Changing a nanobody against a branched-chain amino acid ABC transporter substrate-binding protein

The target was a branched-chain amino acid ABC transporter substrate-binding protein from Bacilli, or possibly one domain of it: MAVIDLDQIDAIGVEDKKLKLLIIDYLDWEYEDMHLDVLQEKINNYLVYLEDKQYIKDYGDNFEKKIIDIHFQHGVSENGLKFLNVLSSQLNDTDIFINIHLPEE

The starting nanobody, numbered sequentially along its chain: QLQLVESGGGLVQAGGSMRLSCAASRNLYAGEMGWHRQAPGKQRELVAKIARRTTDYADSVKGRFTISRDNTKNTVYLQMNSLKVEDTAVYYCAADIFYYGEWYWGQGTQVTVSS

The predicted pose of the binder on its target:
Amino acid sequence: MAVIDLDQIDAIGVEDKKLKLLIIDYLDWEYEDMHLDVLQEKINNYLVYLEDKQYIKDYGDNFEKKIIDIHFQHGVSENGLKFLNVLSSQLNDTDIFINIHLPEE
Amino acid sequence: QLQLVESGGGLVQAGGSMRLSCAASRNLYAGEMGWHRQAPGKQRELVAKIARRTTDYADSVKGRFTISRDNTKNTVYLQMNSLKVEDTAVYYCAADIFYYGEWYWGQGTQVTVSS
């Protein structure tokens, strides 16, 4: 499962009091408009999942942080980073965080 | 493709109230949505916009109009109270889904305020 699978969470897990949601983004940035569109919709669906507390049935509600961890296989474009930075600032008053993970080499 | 469909417009007497709705074809939790309006012979102007943390209103509507959103229904609302003849315009739903200032537009809904 990956970023193009818009209705699915690629992976979800618990680490201490953190709920971690994974997005696997294997797309390159050659078709940036399509890539941004898919990424934006995927993140939105994760945010709704969290705000509607849909995770409680399977994981309970004992979390200090909810983390959306995005793994970019081909890095992130300048426009992609701008979008994610503004979105992160919009979440500053919440327990939801966006982390970016880039590949080594 | 993102599609925005406005509804709720029509004719209302001055001093009255009206609620506009805008249904988005997908979830827009990450992004900014808003309402703009265009009176005959005038340029389109921002009325209200809403993002996760913030709302913003044109000075001419502050205290009378309220923007809100329901992310579970992908819908944005504009509650318009104490309507004035000057509020007569086509009202457009709009979305800036990447925060770049690049708006996607609905087709518009007419609001007519009669004295």

All structures and outcomes here were predicted by computer, not measured in experiments.

1. The first mutant put glutamate in place of the binder's Arg26 and lysine in place of Arg52. Arg26 had formed salt bridges with target Asp37 and Glu41, while Arg52 had contacted target Gln90. The mutant scored far below the starting sequence, and no reliable pose emerged. Glutamate beside an acidic patch probably caused repulsion, though the changes were not tested separately.

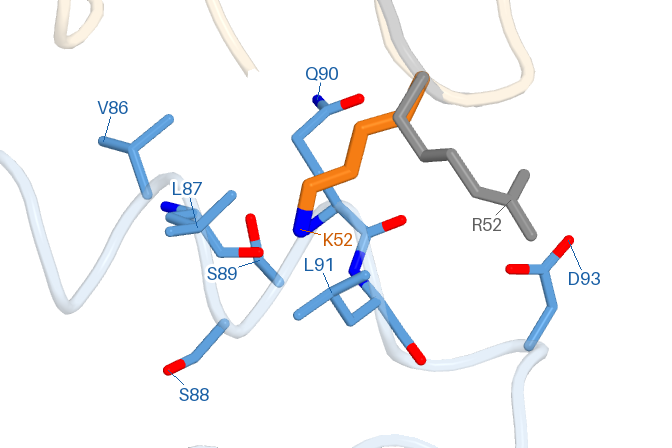
Lysine (orange) in place of Arg52 (gray), overlaid on the earlier pose near target Gln90, Leu91 and Asp93 (blue). Throughout, dashed lines are the polar contacts of just the one model drawn; only those that persist from model to model count as bonds in the text.

2. Next came asparagine in place of Arg26 and leucine in place of Arg53. Both arginines had paired with target acids, Arg53 with Asp93. This mutant also scored far below the parent sequence, the best design so far, and could not be placed with confidence. Losing positive charge at either site may have been responsible.

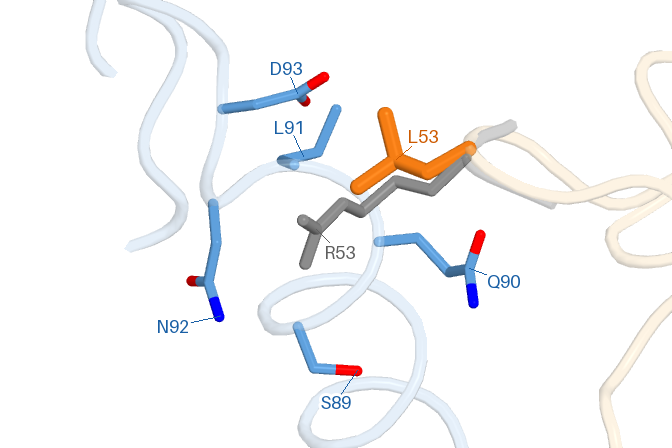
Leucine in place of Arg53, overlaid on the earlier pose near target Gln90 and Asp93.

3. Arginine went in place of Tyr29, a CDR1 residue that had rested against target Leu47 and hydrogen-bonded to Glu51. The mutant scored far above the parent sequence and replaced it. Arg29 lay along target Leu47 and Val48 and formed salt bridges with Glu51 and Asp52. Its long stem and charged tip apparently suited a hydrophobic patch edged with acids.

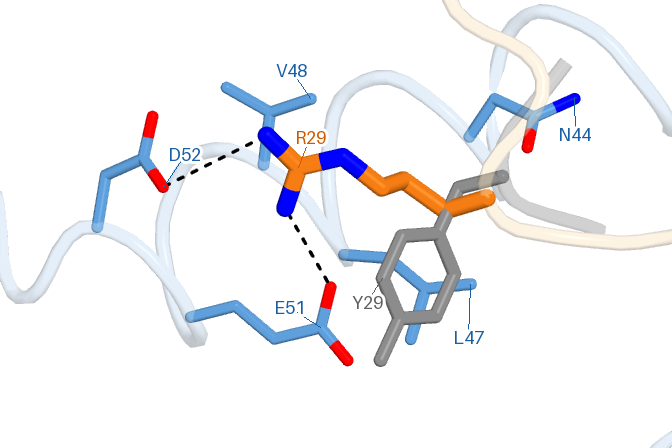
Arginine in place of Tyr29, with target Leu47, Val48, Glu51 and Asp52.

4. In CDR3, histidine was tried in place of Tyr99, which had covered target Phe83, Val86, Leu87 and Gln90. It scored far below the parent sequence. Histidine reached only Phe83 and Val86, and the binder lost backbone hydrogen bonds to target Gln40 and Gln90. The smaller, more polar ring probably filled this largely hydrophobic surface poorly.

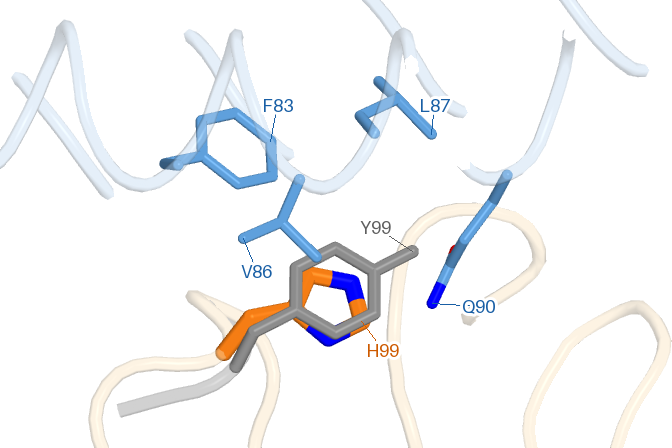
Histidine in place of Tyr99, with target Phe83, Val86, Leu87 and Gln90.

5. This mutant carried asparagine in place of Leu28, which had only grazed target Gln40 and Asn44. It scored about level with the parent sequence and was not kept. Asn28 hydrogen-bonded to target Gln40, but binder Ala30 lost its own bond to that residue, so gains and losses may have cancelled.

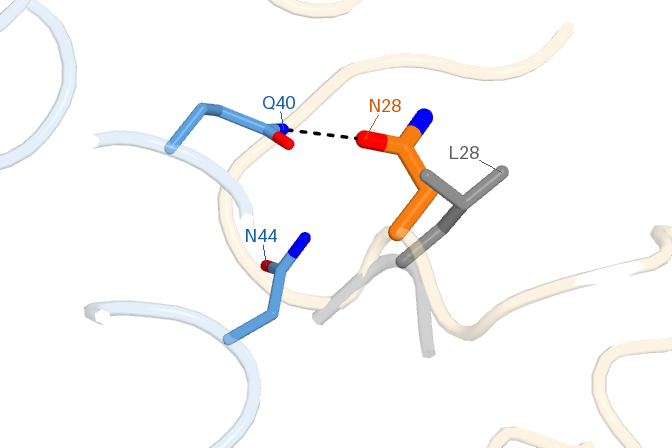
Asparagine in place of Leu28, with target Gln40 and Asn44.

6. Valine in place of Phe98 was paired with tryptophan in place of Tyr99. Phe98 had nestled among target Leu36, Asp37, Gln40 and Phe83, and Tyr99 had also touched Phe83. Scoring far below the parent sequence, the mutant yielded no dependable pose. Shrinking one side chain while enlarging its neighbour may have spoiled the fit.

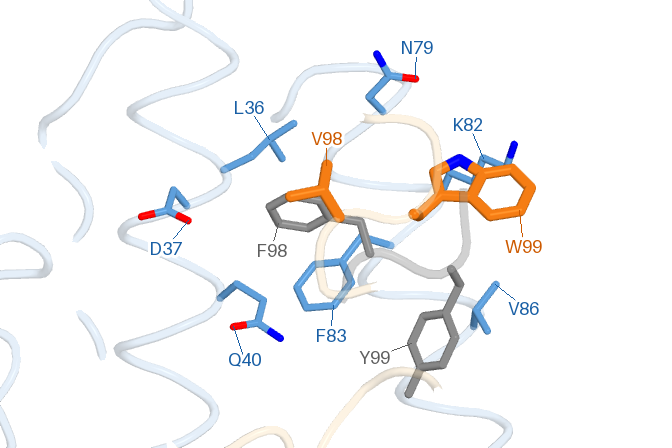
Valine in place of Phe98 and tryptophan in place of Tyr99, overlaid on the earlier pose near target Leu36, Phe83 and Val86.

7. Leucine went in place of Ile97, which had touched target Gln40, and phenylalanine in place of Tyr100, which had met target Lys82 and Phe83 and hydrogen-bonded to the backbone of Asn79. The pair scored above the parent sequence and was carried forward. Leu97 kept the old contacts, while Phe100 leaned on target Asn79 and Phe83 without the hydrogen bond. That bond seemed dispensable, but the contacts did not clearly explain the gain.

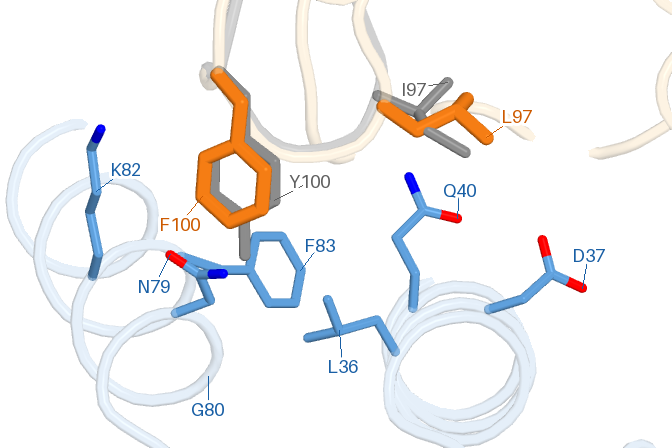
Leucine in place of Ile97 and phenylalanine in place of Tyr100, with target Gln40, Asn79 and Phe83.

8. The next mutant combined glutamine in place of Arg52, serine in place of Arg53, tyrosine in place of Thr54 and leucine in place of Phe98. The arginines had formed salt bridges with target Glu51 and Asp93, Thr54 had brushed target Gln90, and Phe98 had sat against target Leu36 and Phe83. It scored far below the parent sequence, with its pose uncertain. Lost charges or the lost ring could each have contributed.

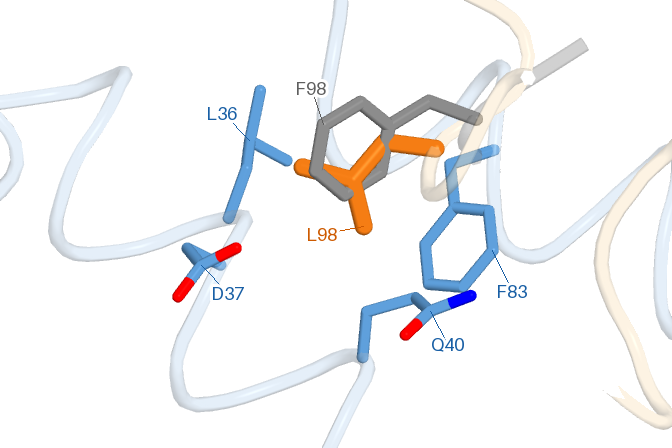
Leucine in place of Phe98, overlaid on the earlier pose near target Leu36, Gln40 and Phe83.

9. Aspartate in place of Asn27, lysine in place of Arg29 and threonine in place of Ala30 accompanied tyrosine in place of Phe98. The old CDR1 residues had all made backbone hydrogen bonds to target Asn44, and Phe98 had touched target Phe83. This combination scored far below the parent sequence and gave no trustworthy pose. Disturbing CDR1 was a plausible cause, though no single change could be blamed.

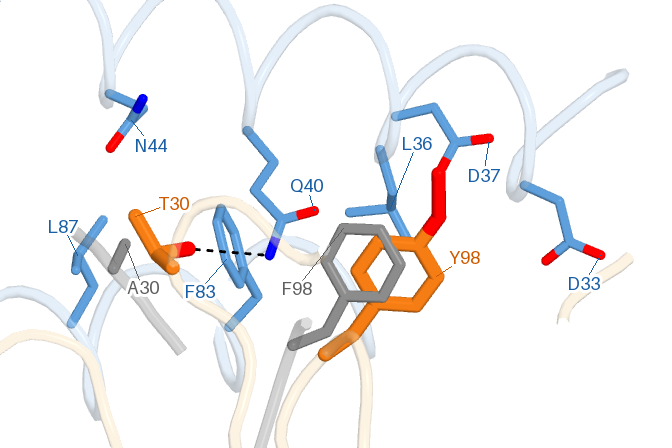
Tyrosine in place of Phe98 and threonine in place of Ala30, with target Asp37, Gln40, Asn44 and Phe83.

10. Threonine in place of Leu28 and valine in place of Ala51 came with two reversions, tyrosine in place of Arg29 and isoleucine in place of Leu97. Leu28 and Ala51 had hardly reached the target, whereas Arg29 had paired with target Glu51 and Asp52, and Leu97 had contacted target Gln40. The mutant scored above the parent sequence and succeeded it. Val51 now pressed on target Gln90, Tyr29 hydrogen-bonded to target Glu51, and binder Asn27 gained backbone bonds to target Gln40 and Glu41. Thr28 and Ile97 made little contact. A resettled CDR1 may have offset the lost salt bridges, but the credit belonged to the whole set.

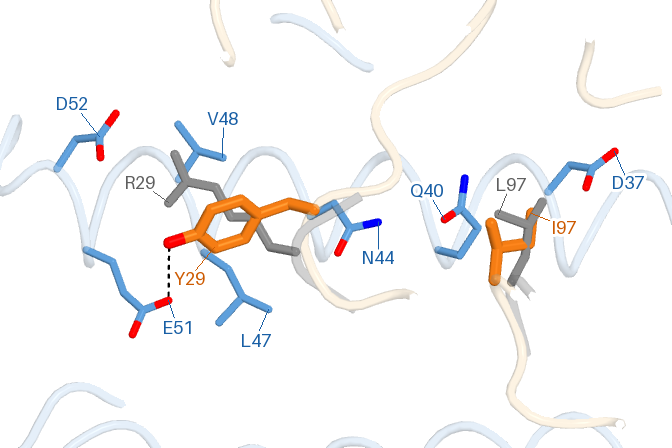
Tyrosine in place of Arg29 and isoleucine in place of Leu97, with target Gln40, Leu47 and Glu51.

11. This mutant had leucine in place of Thr28, tyrosine in place of Phe98, phenylalanine in place of Tyr99 and leucine in place of Phe100. Thr28 had been peripheral, while the rings had covered target Leu36, Phe83 and Val86, with Tyr99 hydrogen-bonding to target Gln90. It scored below the parent sequence. Tyr98 gained a bond to target Asp37, but it and Leu100 no longer met target Phe83, and Phe99 lacked the Gln90 bond. Those losses may have outweighed the gain.

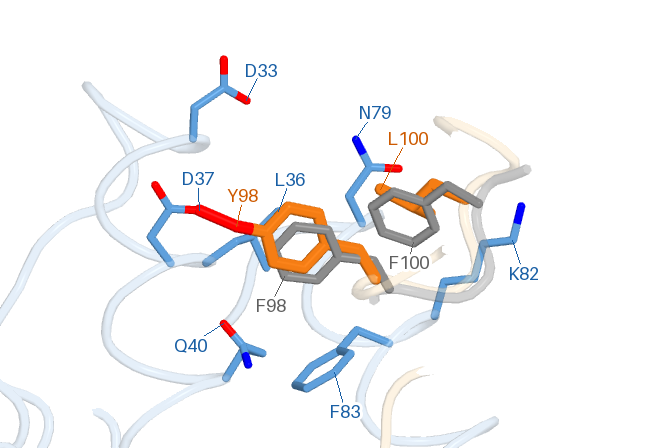
Tyrosine in place of Phe98 and leucine in place of Phe100, with target Asp37, Asn79 and Phe83.

12. Isoleucine was tested alone in place of Phe98, which had lain against target Leu36, Gln40 and Phe83. The result scored far below the parent sequence. Ile98 touched target Phe83 and Val86 but missed Leu36, and contacts in CDR1 and CDR2 were lost. A branched side chain apparently could not span the site as a flat ring did.

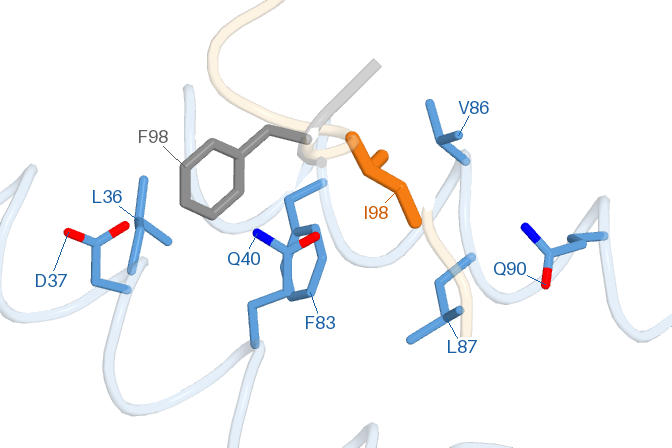
Isoleucine in place of Phe98, with target Leu36, Gln40, Phe83 and Val86.

13. Aspartate went in place of Asn27, which had hydrogen-bonded to target Gln40, Glu41, Asn44 and Asn45. This single change scored far below the parent sequence. Of those partners, Asp27 kept only Asn44. Because the side chains are so alike in shape, negative charge near target Glu41 was the likely cause.

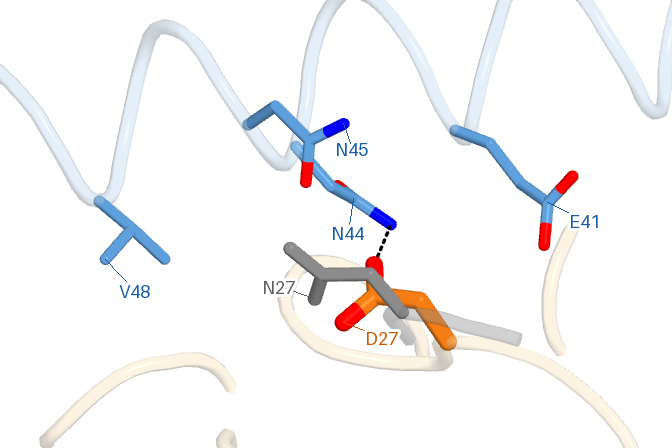
Aspartate in place of Asn27, with target Glu41, Asn44 and Asn45.

14. In CDR2, asparagine was put in place of Arg52, which had formed a salt bridge with target Glu51, hydrogen-bonded to Gln90 and touched Leu91. The mutant scored far below the parent sequence. Asn52 scarcely reached the target, and binder Asn27 lost backbone bonds. Arginine's length and charge probably both mattered.

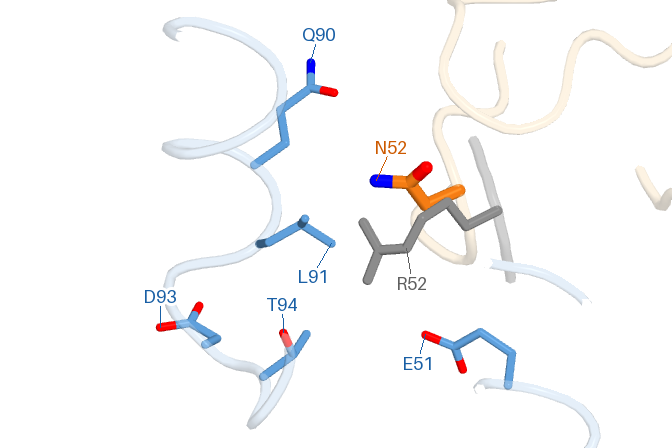
Asparagine in place of Arg52, with target Glu51, Gln90 and Leu91.

15. Tyrosine in place of Phe98 was then tried by itself, at the site lined by target Leu36, Gln40 and Phe83. Mutant and parent sequence scored about the same, so phenylalanine stayed. Tyr98 preserved that packing and hydrogen-bonded to the backbone of target Asp37, suggesting that the ring mattered and the hydroxyl added little.

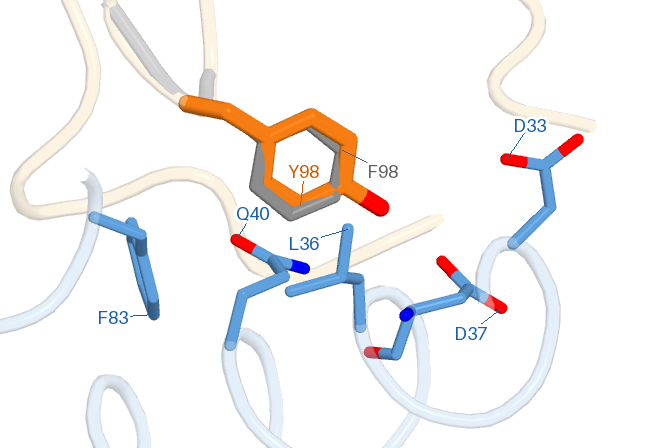
Tyrosine in place of Phe98, with target Leu36, Asp37, Gln40 and Phe83.

16. Another mutant brought asparagine in place of Arg26, leucine in place of Tyr29, asparagine in place of Ile97 and lysine in place of Phe98. Arg26 had paired with target Glu41, Tyr29 and Phe98 had covered hydrophobic patches, and Ile97 had made only glancing contact. It scored far below the parent sequence, and no convincing pose was found. Removing a salt bridge along with both rings probably left too little support.

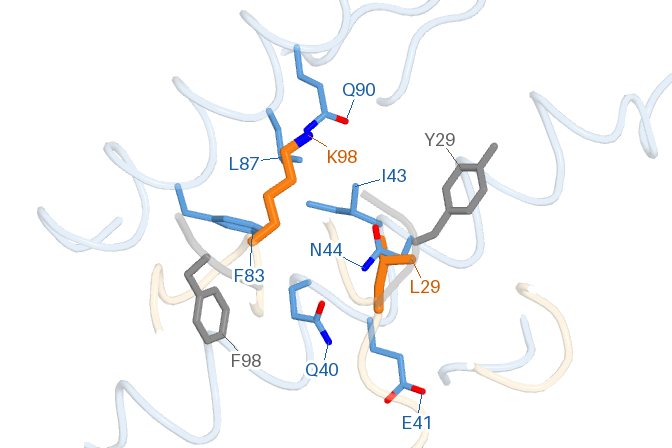
Leucine in place of Tyr29 and lysine in place of Phe98, overlaid on the earlier pose near target Gln40, Asn44 and Phe83.

17. Histidine went in place of Thr28, which had only skimmed target Gln40 and Asn44. It scored below the parent sequence. His28 touched the same residues just as lightly, so the contacts did not explain the drop.

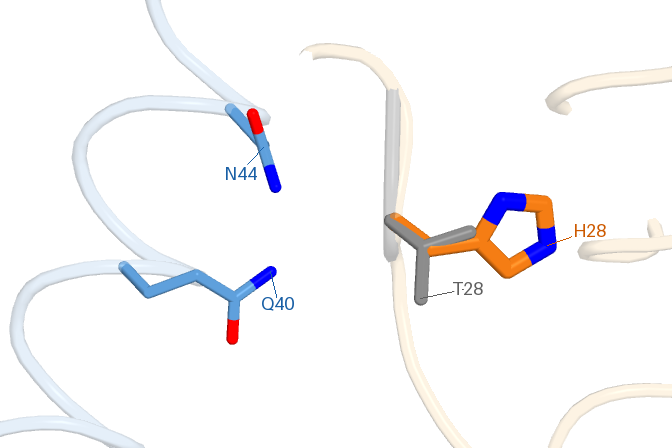
Histidine in place of Thr28, with target Gln40 and Asn44.

The best design was the tenth mutant, which scored far above the start and had a confidently predicted interface: QLQLVESGGGLVQAGGSMRLSCAASRNTYAGEMGWHRQAPGKQRELVAKIVRRTTDYADSVKGRFTISRDNTKNTVYLQMNSLKVEDTAVYYCAADIFYFGEWYWGQGTQVTVSS

Its net changes were threonine in place of Leu28, valine in place of Ala51 and phenylalanine in place of Tyr100.

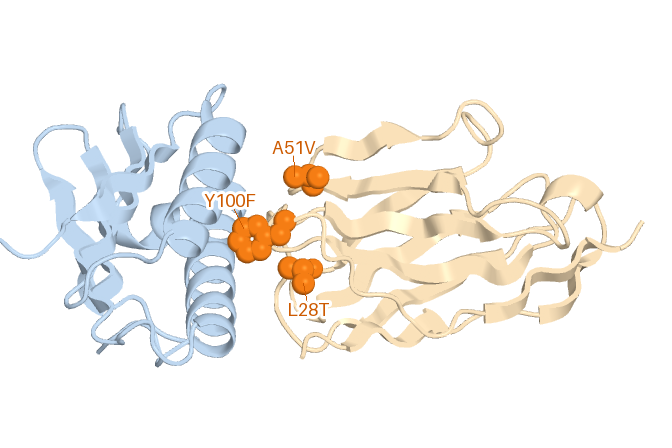
The final complex, with the target pale blue, the binder pale orange and the side chains that differ from the start as orange spheres.

Against this target, the predictions favored aromatic rings at binder positions 98 to 100, covering target Leu36, Phe83 and Val86. Position 98 accepted phenylalanine or tyrosine, position 99 preferred tyrosine to histidine, and position 100 needed no hydroxyl. They also favored neutral, hydrogen-bonding Asn27 and long, positive Arg52 in the binder. Binder Arg26 and Arg53 paired with target acids and seemed worth keeping, although neither was changed alone. Position 29 suited side chains able to cover target Leu47 and reach Glu51: arginine won as a single change, yet the best design carried tyrosine. The predictions argued against negative charge near target Glu41, a short side chain at binder position 52 and any non-aromatic residue at 98, and they did not reward a new hydrogen bond for its own sake.